# Fitting an antibody Fv to a GyrI-like protein

A tyrosine stands out at this site, sitting at the end of a strand just before a loop rich in charged residues. Nearby strands contribute aliphatic side chains and arginines. The target is a GyrI-like small molecule binding domain-containing protein from a Clostridiales bacterium.

Target sequence: MAKKKNPPAHPKVRFVSIAERLSVQTLHIGPYSEETENIKNLHRFAEIEGYSLIGKHHEIYLSDARKTAPGKLRTIIRQPVEKA

Starting Fv: VH: QVQLVQSGAEVKKPGASVKVSCKASGYTFTDQPMHWVRQAPGQGLEWMGTIIPVDGYTNYAQKFQGRVSMTRDTSTSTVYMELSSLRYEDTAVYYCARELLIAIGEGRYKLTNALDYWGQGTLVTVSS VL: QSVLTQPASVSGSPGQSITISCTGTSSMVEYLDSVSWYQQHPGKAPKLMIYEVSKRPSGVSSRFSGSKSGNTASLTISGLQAEDEADYYCFSPANEDTDVFGGGTKLTVL

Binder residues are marked VH or VL, unmarked residues belong to the target, and numbering runs sequentially along each chain. Every structure and binding verdict here comes from prediction, with no experiment behind it.

In the starting model, CDR-H3 lies along the tyrosine's strand, with VH G107 and VH Y109 making backbone hydrogen bonds to the stretch from E59 to Y61. CDR-H2 meets L27, R74 and I76, VH D31 pairs with R78, and VL faces the loop around K67.

## VH D55N

The binder bearing VH D55N is predicted to stick to the target far worse than the starting design. The aspartate rests against L27 and forms a salt bridge with R74, whereas the mutant cannot be placed reliably. Asparagine has nearly the same shape, so the missing charge is the likely cause.

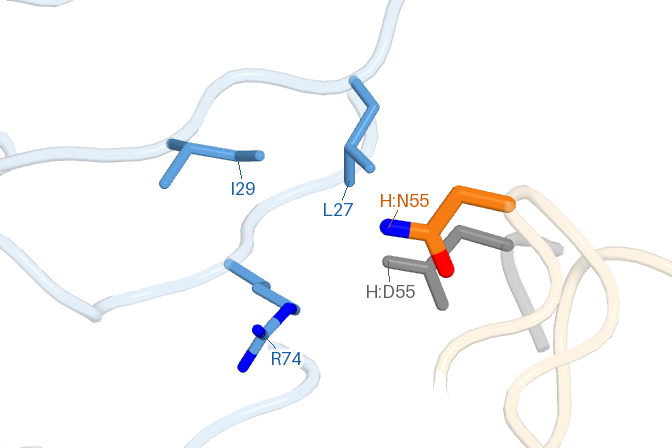
VH D55N beside L27, I29 and R74, with the old side chain gray, the new one orange and target residues blue. These views use one predicted model apiece and draw its polar contacts as dashes; the text goes by what most predictions agree on, which may be fewer bonds.

## VH T30Y, VH R108G and VL D99Y

With VH T30Y, VH R108G and VL D99Y, the modelled binder underperforms the starting design. VH Y30 reaches V16, but VH G108 gives up the arginine's packing against Y61. Neither residue at VL 99 holds a contact. Uncovering Y61 may be the cost, though these changes are not tested apart.

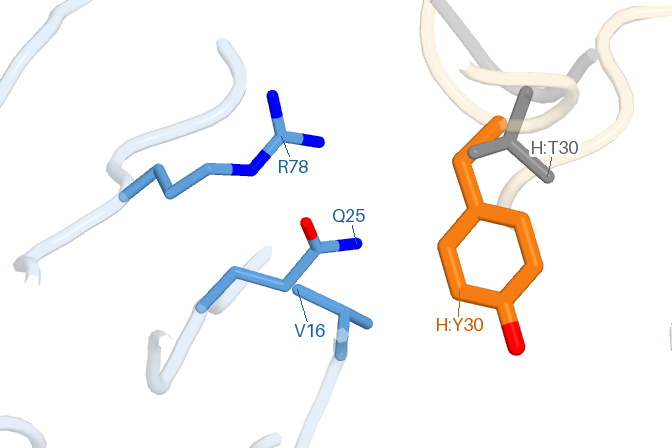
VH T30Y with V16, Q25 and R78.

## VH Y57D

VH Y57D is predicted to leave binding about unchanged. Like the tyrosine, the aspartate lies against R74, and it adds a salt bridge. Since R74 already pairs with VH D55, another acid may have little to offer.

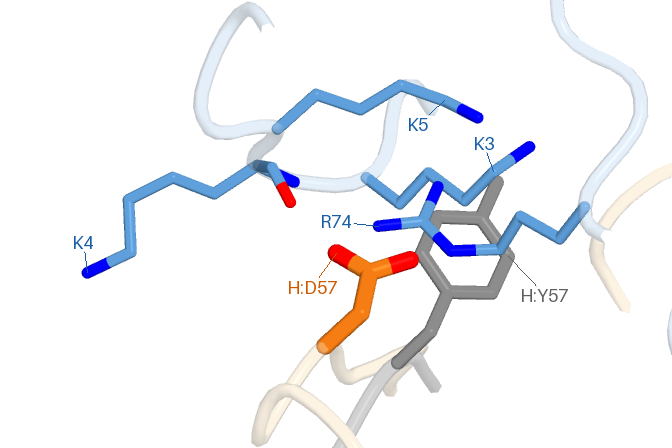
VH Y57D with R74 and the lysines K3, K4 and K5.

## VH I52L and VH D55F

According to the prediction, VH I52L and VH D55F make the binder far worse at holding the target. No trustworthy pose emerges. VH I52 only grazes L62 and R74 to begin with, so I suspect the loss of the VH D55 salt bridge, as with asparagine.

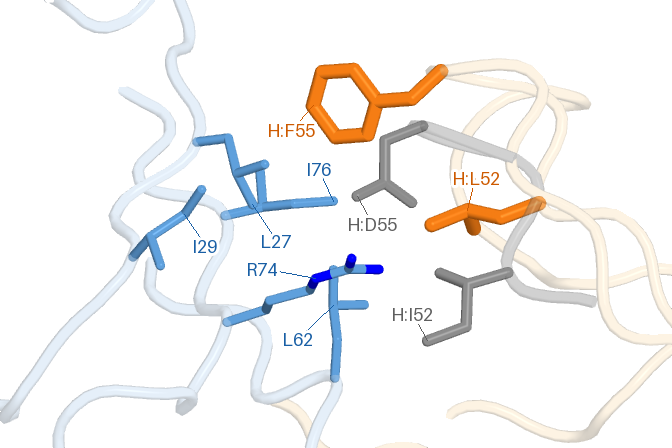
VH I52L and VH D55F among L27, L62, R74 and I76.

## VH I104R and VH G107R

For VH I104R with VH G107R, the computed verdict is neutral. Packing on Y61 and the backbone bond to E59 both survive. VH R107 also leans on K56 and H58 and bonds to the H57 backbone, but repulsion from K56 may cancel those gains.

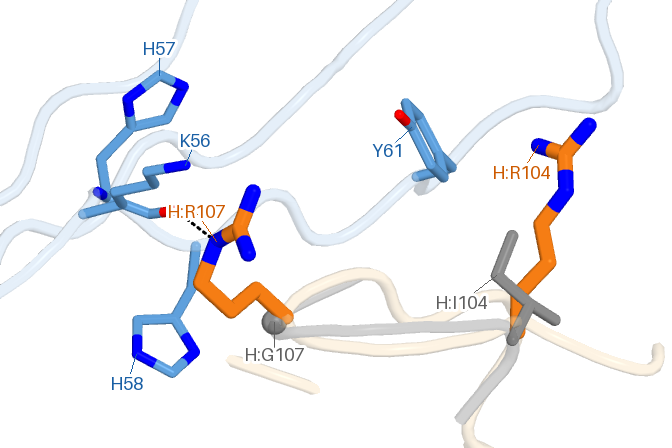
VH I104R and VH G107R with K56, H57, H58 and Y61.

## VL D33E

The VL D33E mutant is expected to stick about as well as the starting design. The aspartate forms a salt bridge with R66, while the longer glutamate finds no lasting partner. That particular bridge therefore seems dispensable.

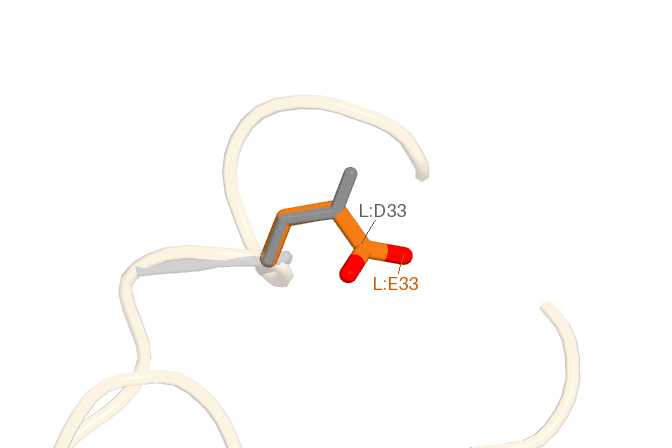
VL D33E, with the old binder laid onto the new pose and no target residue near enough to draw.

## VH D31Q

With VH D31Q, the modelled binder performs like the starting design. Glutamine still touches I60 and replaces the R78 salt bridge with a hydrogen bond. A neutral polar partner apparently satisfies this arginine.

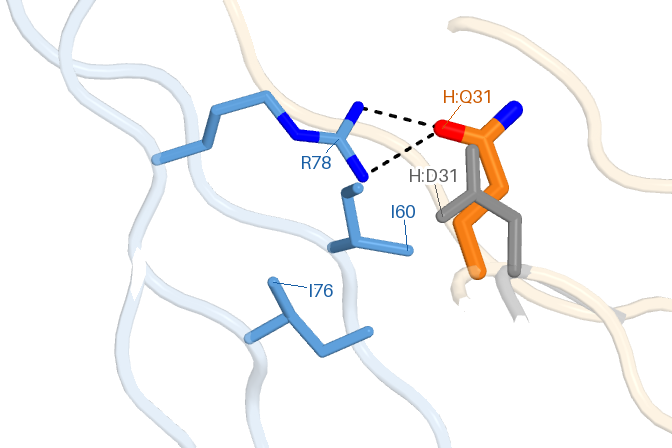
VH D31Q with I60, I76 and R78.

## VH D31E, VH Y57D and VH R108S

Together, VH D31E, VH Y57D and VH R108S are predicted to weaken binding. The original residues contact I60 and R78, R74, and Y61 respectively, but the mutant's pose is too uncertain to read. VH Y57D is neutral alone, which points toward the other changes or their combination. Once again, a short side chain at VH 108 accompanies a loss.

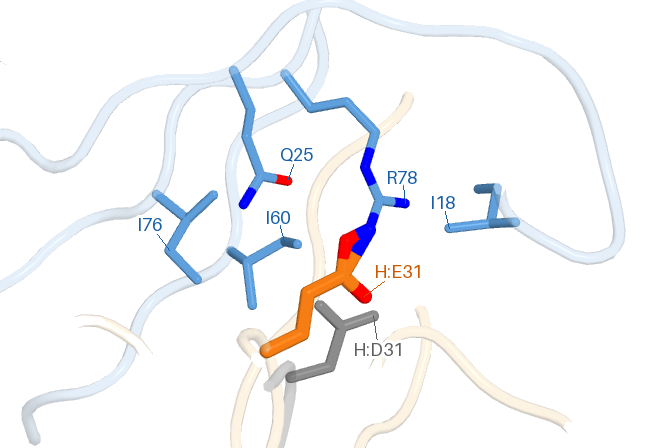
VH D31E with I18, Q25, I60, I76 and R78.

## VH Y57A

By the prediction, VH Y57A makes the binder no better or worse at holding the target. Alanine hardly reaches R74, so the ring's packing there seems to contribute little. The starting Fv remains the best design so far.

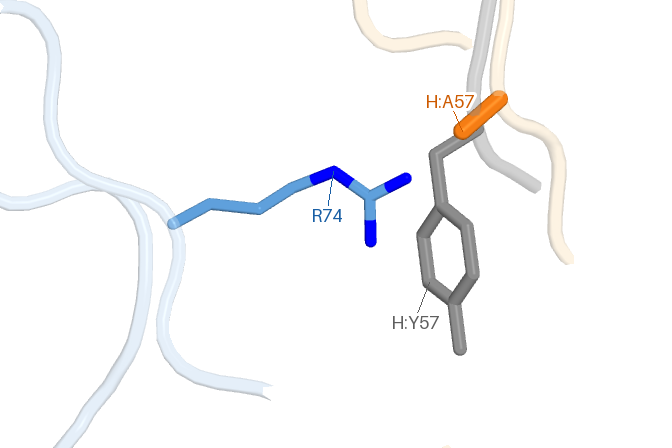
VH Y57A beside R74.

## VH L111N

For VH L111N, the predicted verdict is strongly favorable. Leucine packs against L62, whereas asparagine hydrogen-bonds to the Y61 backbone through both its side chain and its main chain. The pose shifts, bringing VH I52 onto L62, VH D55 snugly against R74 and VH N113 into a hydrogen bond with K67. A small amide probably suits this spot because it extends the pairing along the strand. This mutant becomes the best design so far.

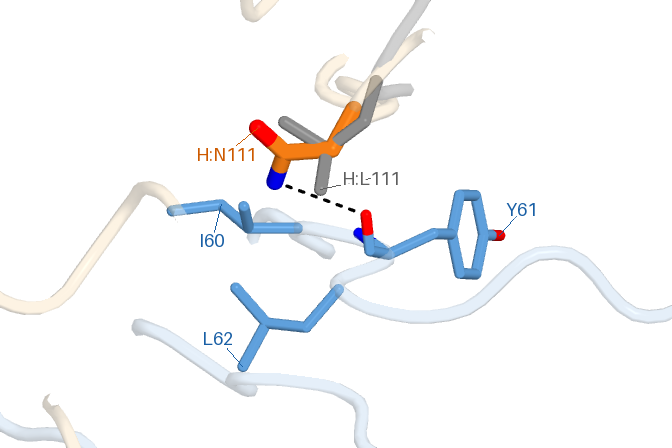
VH L111N with I60, Y61 and L62.

## VH I52E, VH V54W and VL D99Y

The binder bearing VH I52E, VH V54W and VL D99Y is predicted to stick worse than the best design so far. VH E52 keeps its packing and adds a salt bridge to R74. The bulky VH W54 stays on L27 but trades I76 for Q25. VL Y99 forfeits the K67 salt bridge that the aspartate now makes.

The pose also moves, losing contacts that include VH D55 packing on R74 and the VH N113 bond to K67. Tryptophan may fit the valine's place poorly, but the blame cannot be assigned to one change.

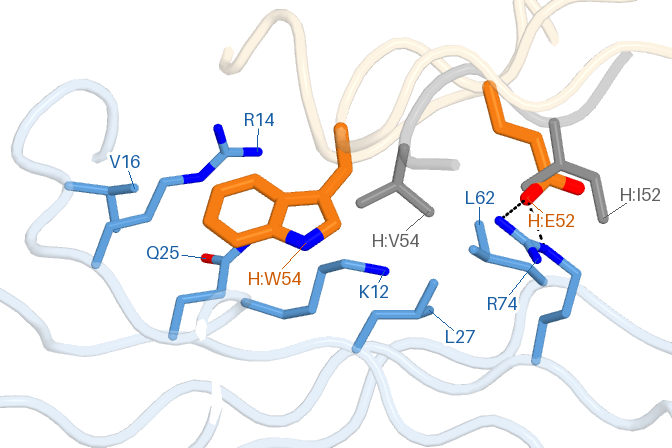
VH I52E and VH V54W with Q25, L27, L62 and R74.

## VH G107R, VL Y31E and VL P93K

With VH G107R, VL Y31E and VL P93K, the modelled binder performs like the best design so far. VH R107 again gains packing on K56 and H58 while bringing like charges together. VL E31 exchanges ring packing on K67 for a backbone hydrogen bond, and VL K93 touches K67 as the proline does. Elsewhere, new loop contacts from VL E30 and VL E96 may balance the lost links from VH N113 and VL D99 to K67.

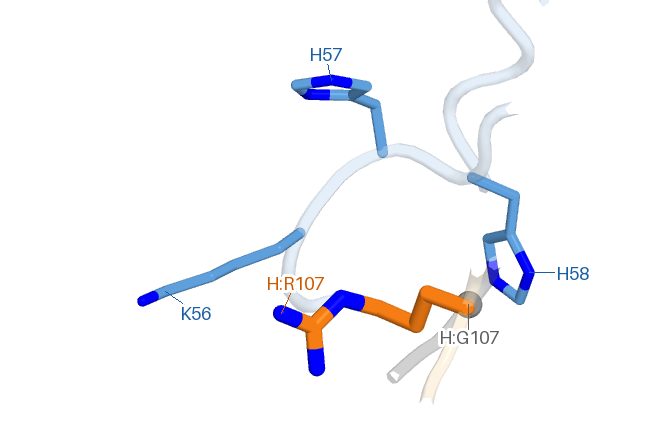
VH G107R with K56, H57 and H58.

## VH V54G, VH D55E and VL E96T

The combination of VH V54G, VH D55E and VL E96T is predicted to weaken binding greatly. It yields no dependable pose. VL E96 only brushes the target beforehand, so CDR-H2 is the likelier culprit: glycine removes the side chain covering L27 and I76, and glutamate may carry its charge too far out for R74.

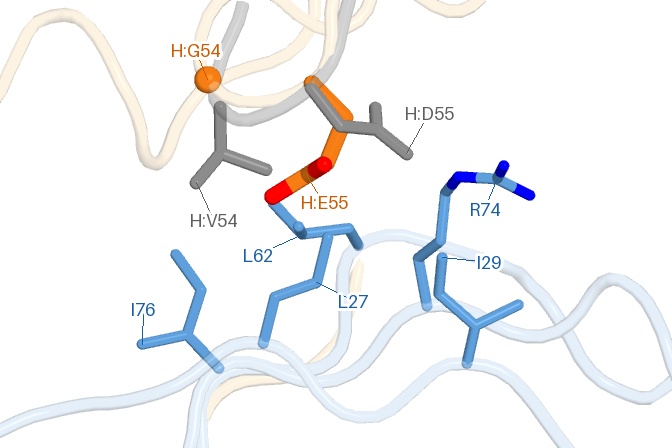
VH V54G and VH D55E, laid onto the earlier design's pose, with L27, R74 and I76.

## VH Y109L and VH K110Q

According to the prediction, VH Y109L and VH K110Q make the binder better at holding the target. Leucine lets go of H58 but retains the I60 packing and the backbone bonds to E59 and Y61. Glutamine stays against Y61 and adds a hydrogen bond to the S63 backbone.

In the shifted pose, VL S34 bonds to K67, which parts from VH N113 and VL D99, and VL E96 meets T68. Reaching further along the target backbone plausibly helps, although neither change is isolated. Both are carried forward.

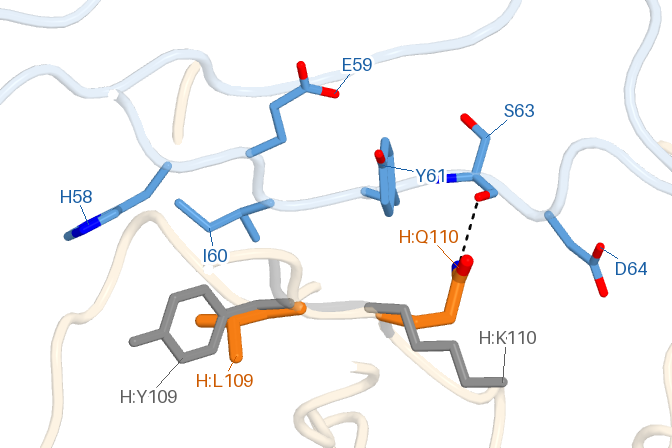
VH Y109L and VH K110Q with H58, E59, I60, Y61 and S63.

## VH R108K, VL S34M and VL D99Y

For VH R108K, VL S34M and VL D99Y, the computed verdict is favorable. Lysine preserves the packing on Y61. Methionine gives up the serine's hydrogen bond to K67 and lies across D64, R66 and K67. VL Y99 replaces an idle aspartate, packing against K67 and hydrogen-bonding to it. As the pose adjusts, VH N113 bonds to D64, and VL E52 pairs with R66 despite sitting near the acidic D64.

VL D99Y makes no lasting contact in the earlier mutants, so its role seems to depend on its neighbors and the pose. All three changes join the best design so far.

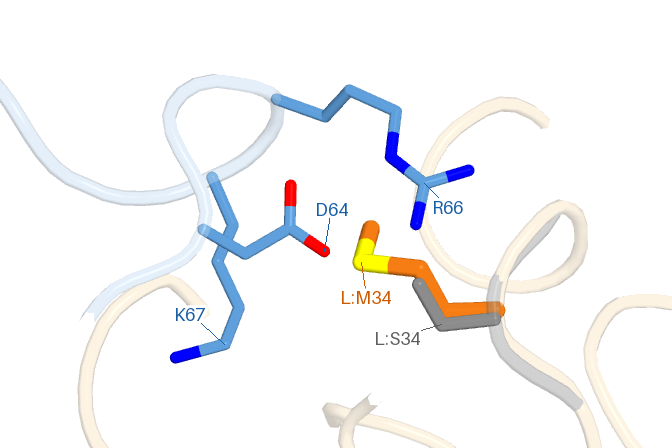
VL S34M with D64, R66 and K67, the old binder laid onto the new pose.

## VL Y31G

The binder bearing VL Y31G is predicted to stick about as well as the best design so far. K67 loses the ring and its bond to the VL E96 backbone. Perhaps in compensation, VH N113 packs against K67, and VL D97 engages both K67 and T68. The change is not kept.

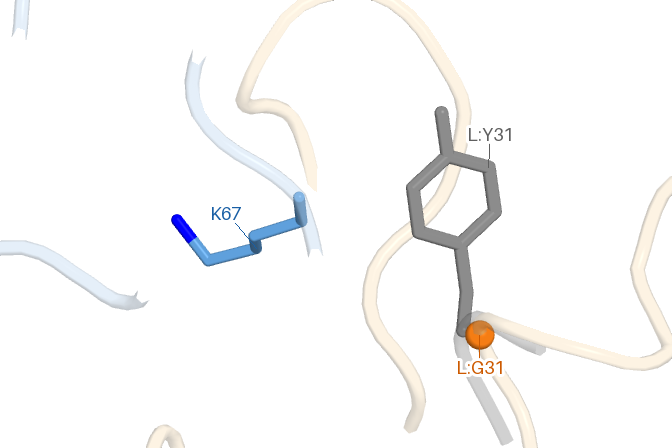
VL Y31G beside K67.

## The final design and what the target wants

The best design overall carries VH R108K, VH Y109L, VH K110Q, VH L111N, VL S34M and VL D99Y. Its interface is confidently modelled, and it is predicted to bind far better than the start.

Final Fv: VH: QVQLVQSGAEVKKPGASVKVSCKASGYTFTDQPMHWVRQAPGQGLEWMGTIIPVDGYTNYAQKFQGRVSMTRDTSTSTVYMELSSLRYEDTAVYYCARELLIAIGEGKLQNTNALDYWGQGTLVTVSS VL: QSVLTQPASVSGSPGQSITISCTGTSSMVEYLDMVSWYQQHPGKAPKLMIYEVSKRPSGVSSRFSGSKSGNTASLTISGLQAEDEADYYCFSPANEDTYVFGGGTKLTVL

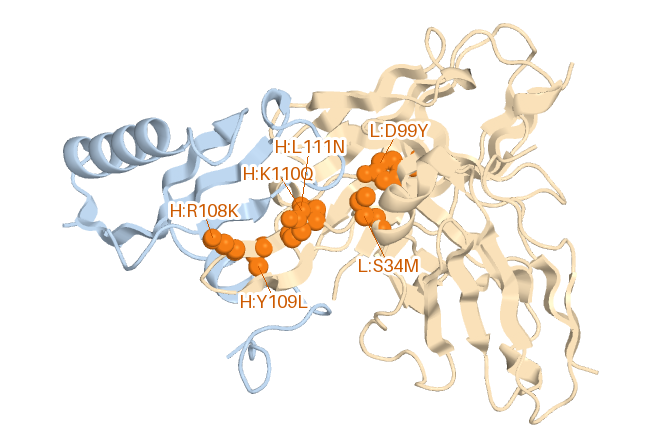
The final complex, with the target pale blue, the binder pale orange and side chains that differ from the start as orange spheres.

The predictions favor a CDR-H3 that follows the target backbone from E59 to S63. Asparagine at VH 111 is the only gain traced to a single change. Beside it, the favored design has glutamine at VH 110, leucine at VH 109 against I60, and a long side chain at VH 108 over Y61.

They also favor aspartate at VH 55 facing R74, with a compact hydrophobic residue at VH 54 on L27 and I76. Around K67, methionine at VL 34 and tyrosine at VL 99 do well as part of a set. VH 57 and VL 31 are forgiving, while VH 31 accepts glutamine and VL 33 glutamate.

Above all, the predictions argue against replacing VH D55. Less certainly, since these changes come in combinations, they discourage glycine or tryptophan at VH 54 and short residues at VH 108. Extra acids near R74, or an arginine beside K56, add contacts without any predicted gain in the mutants that carry them.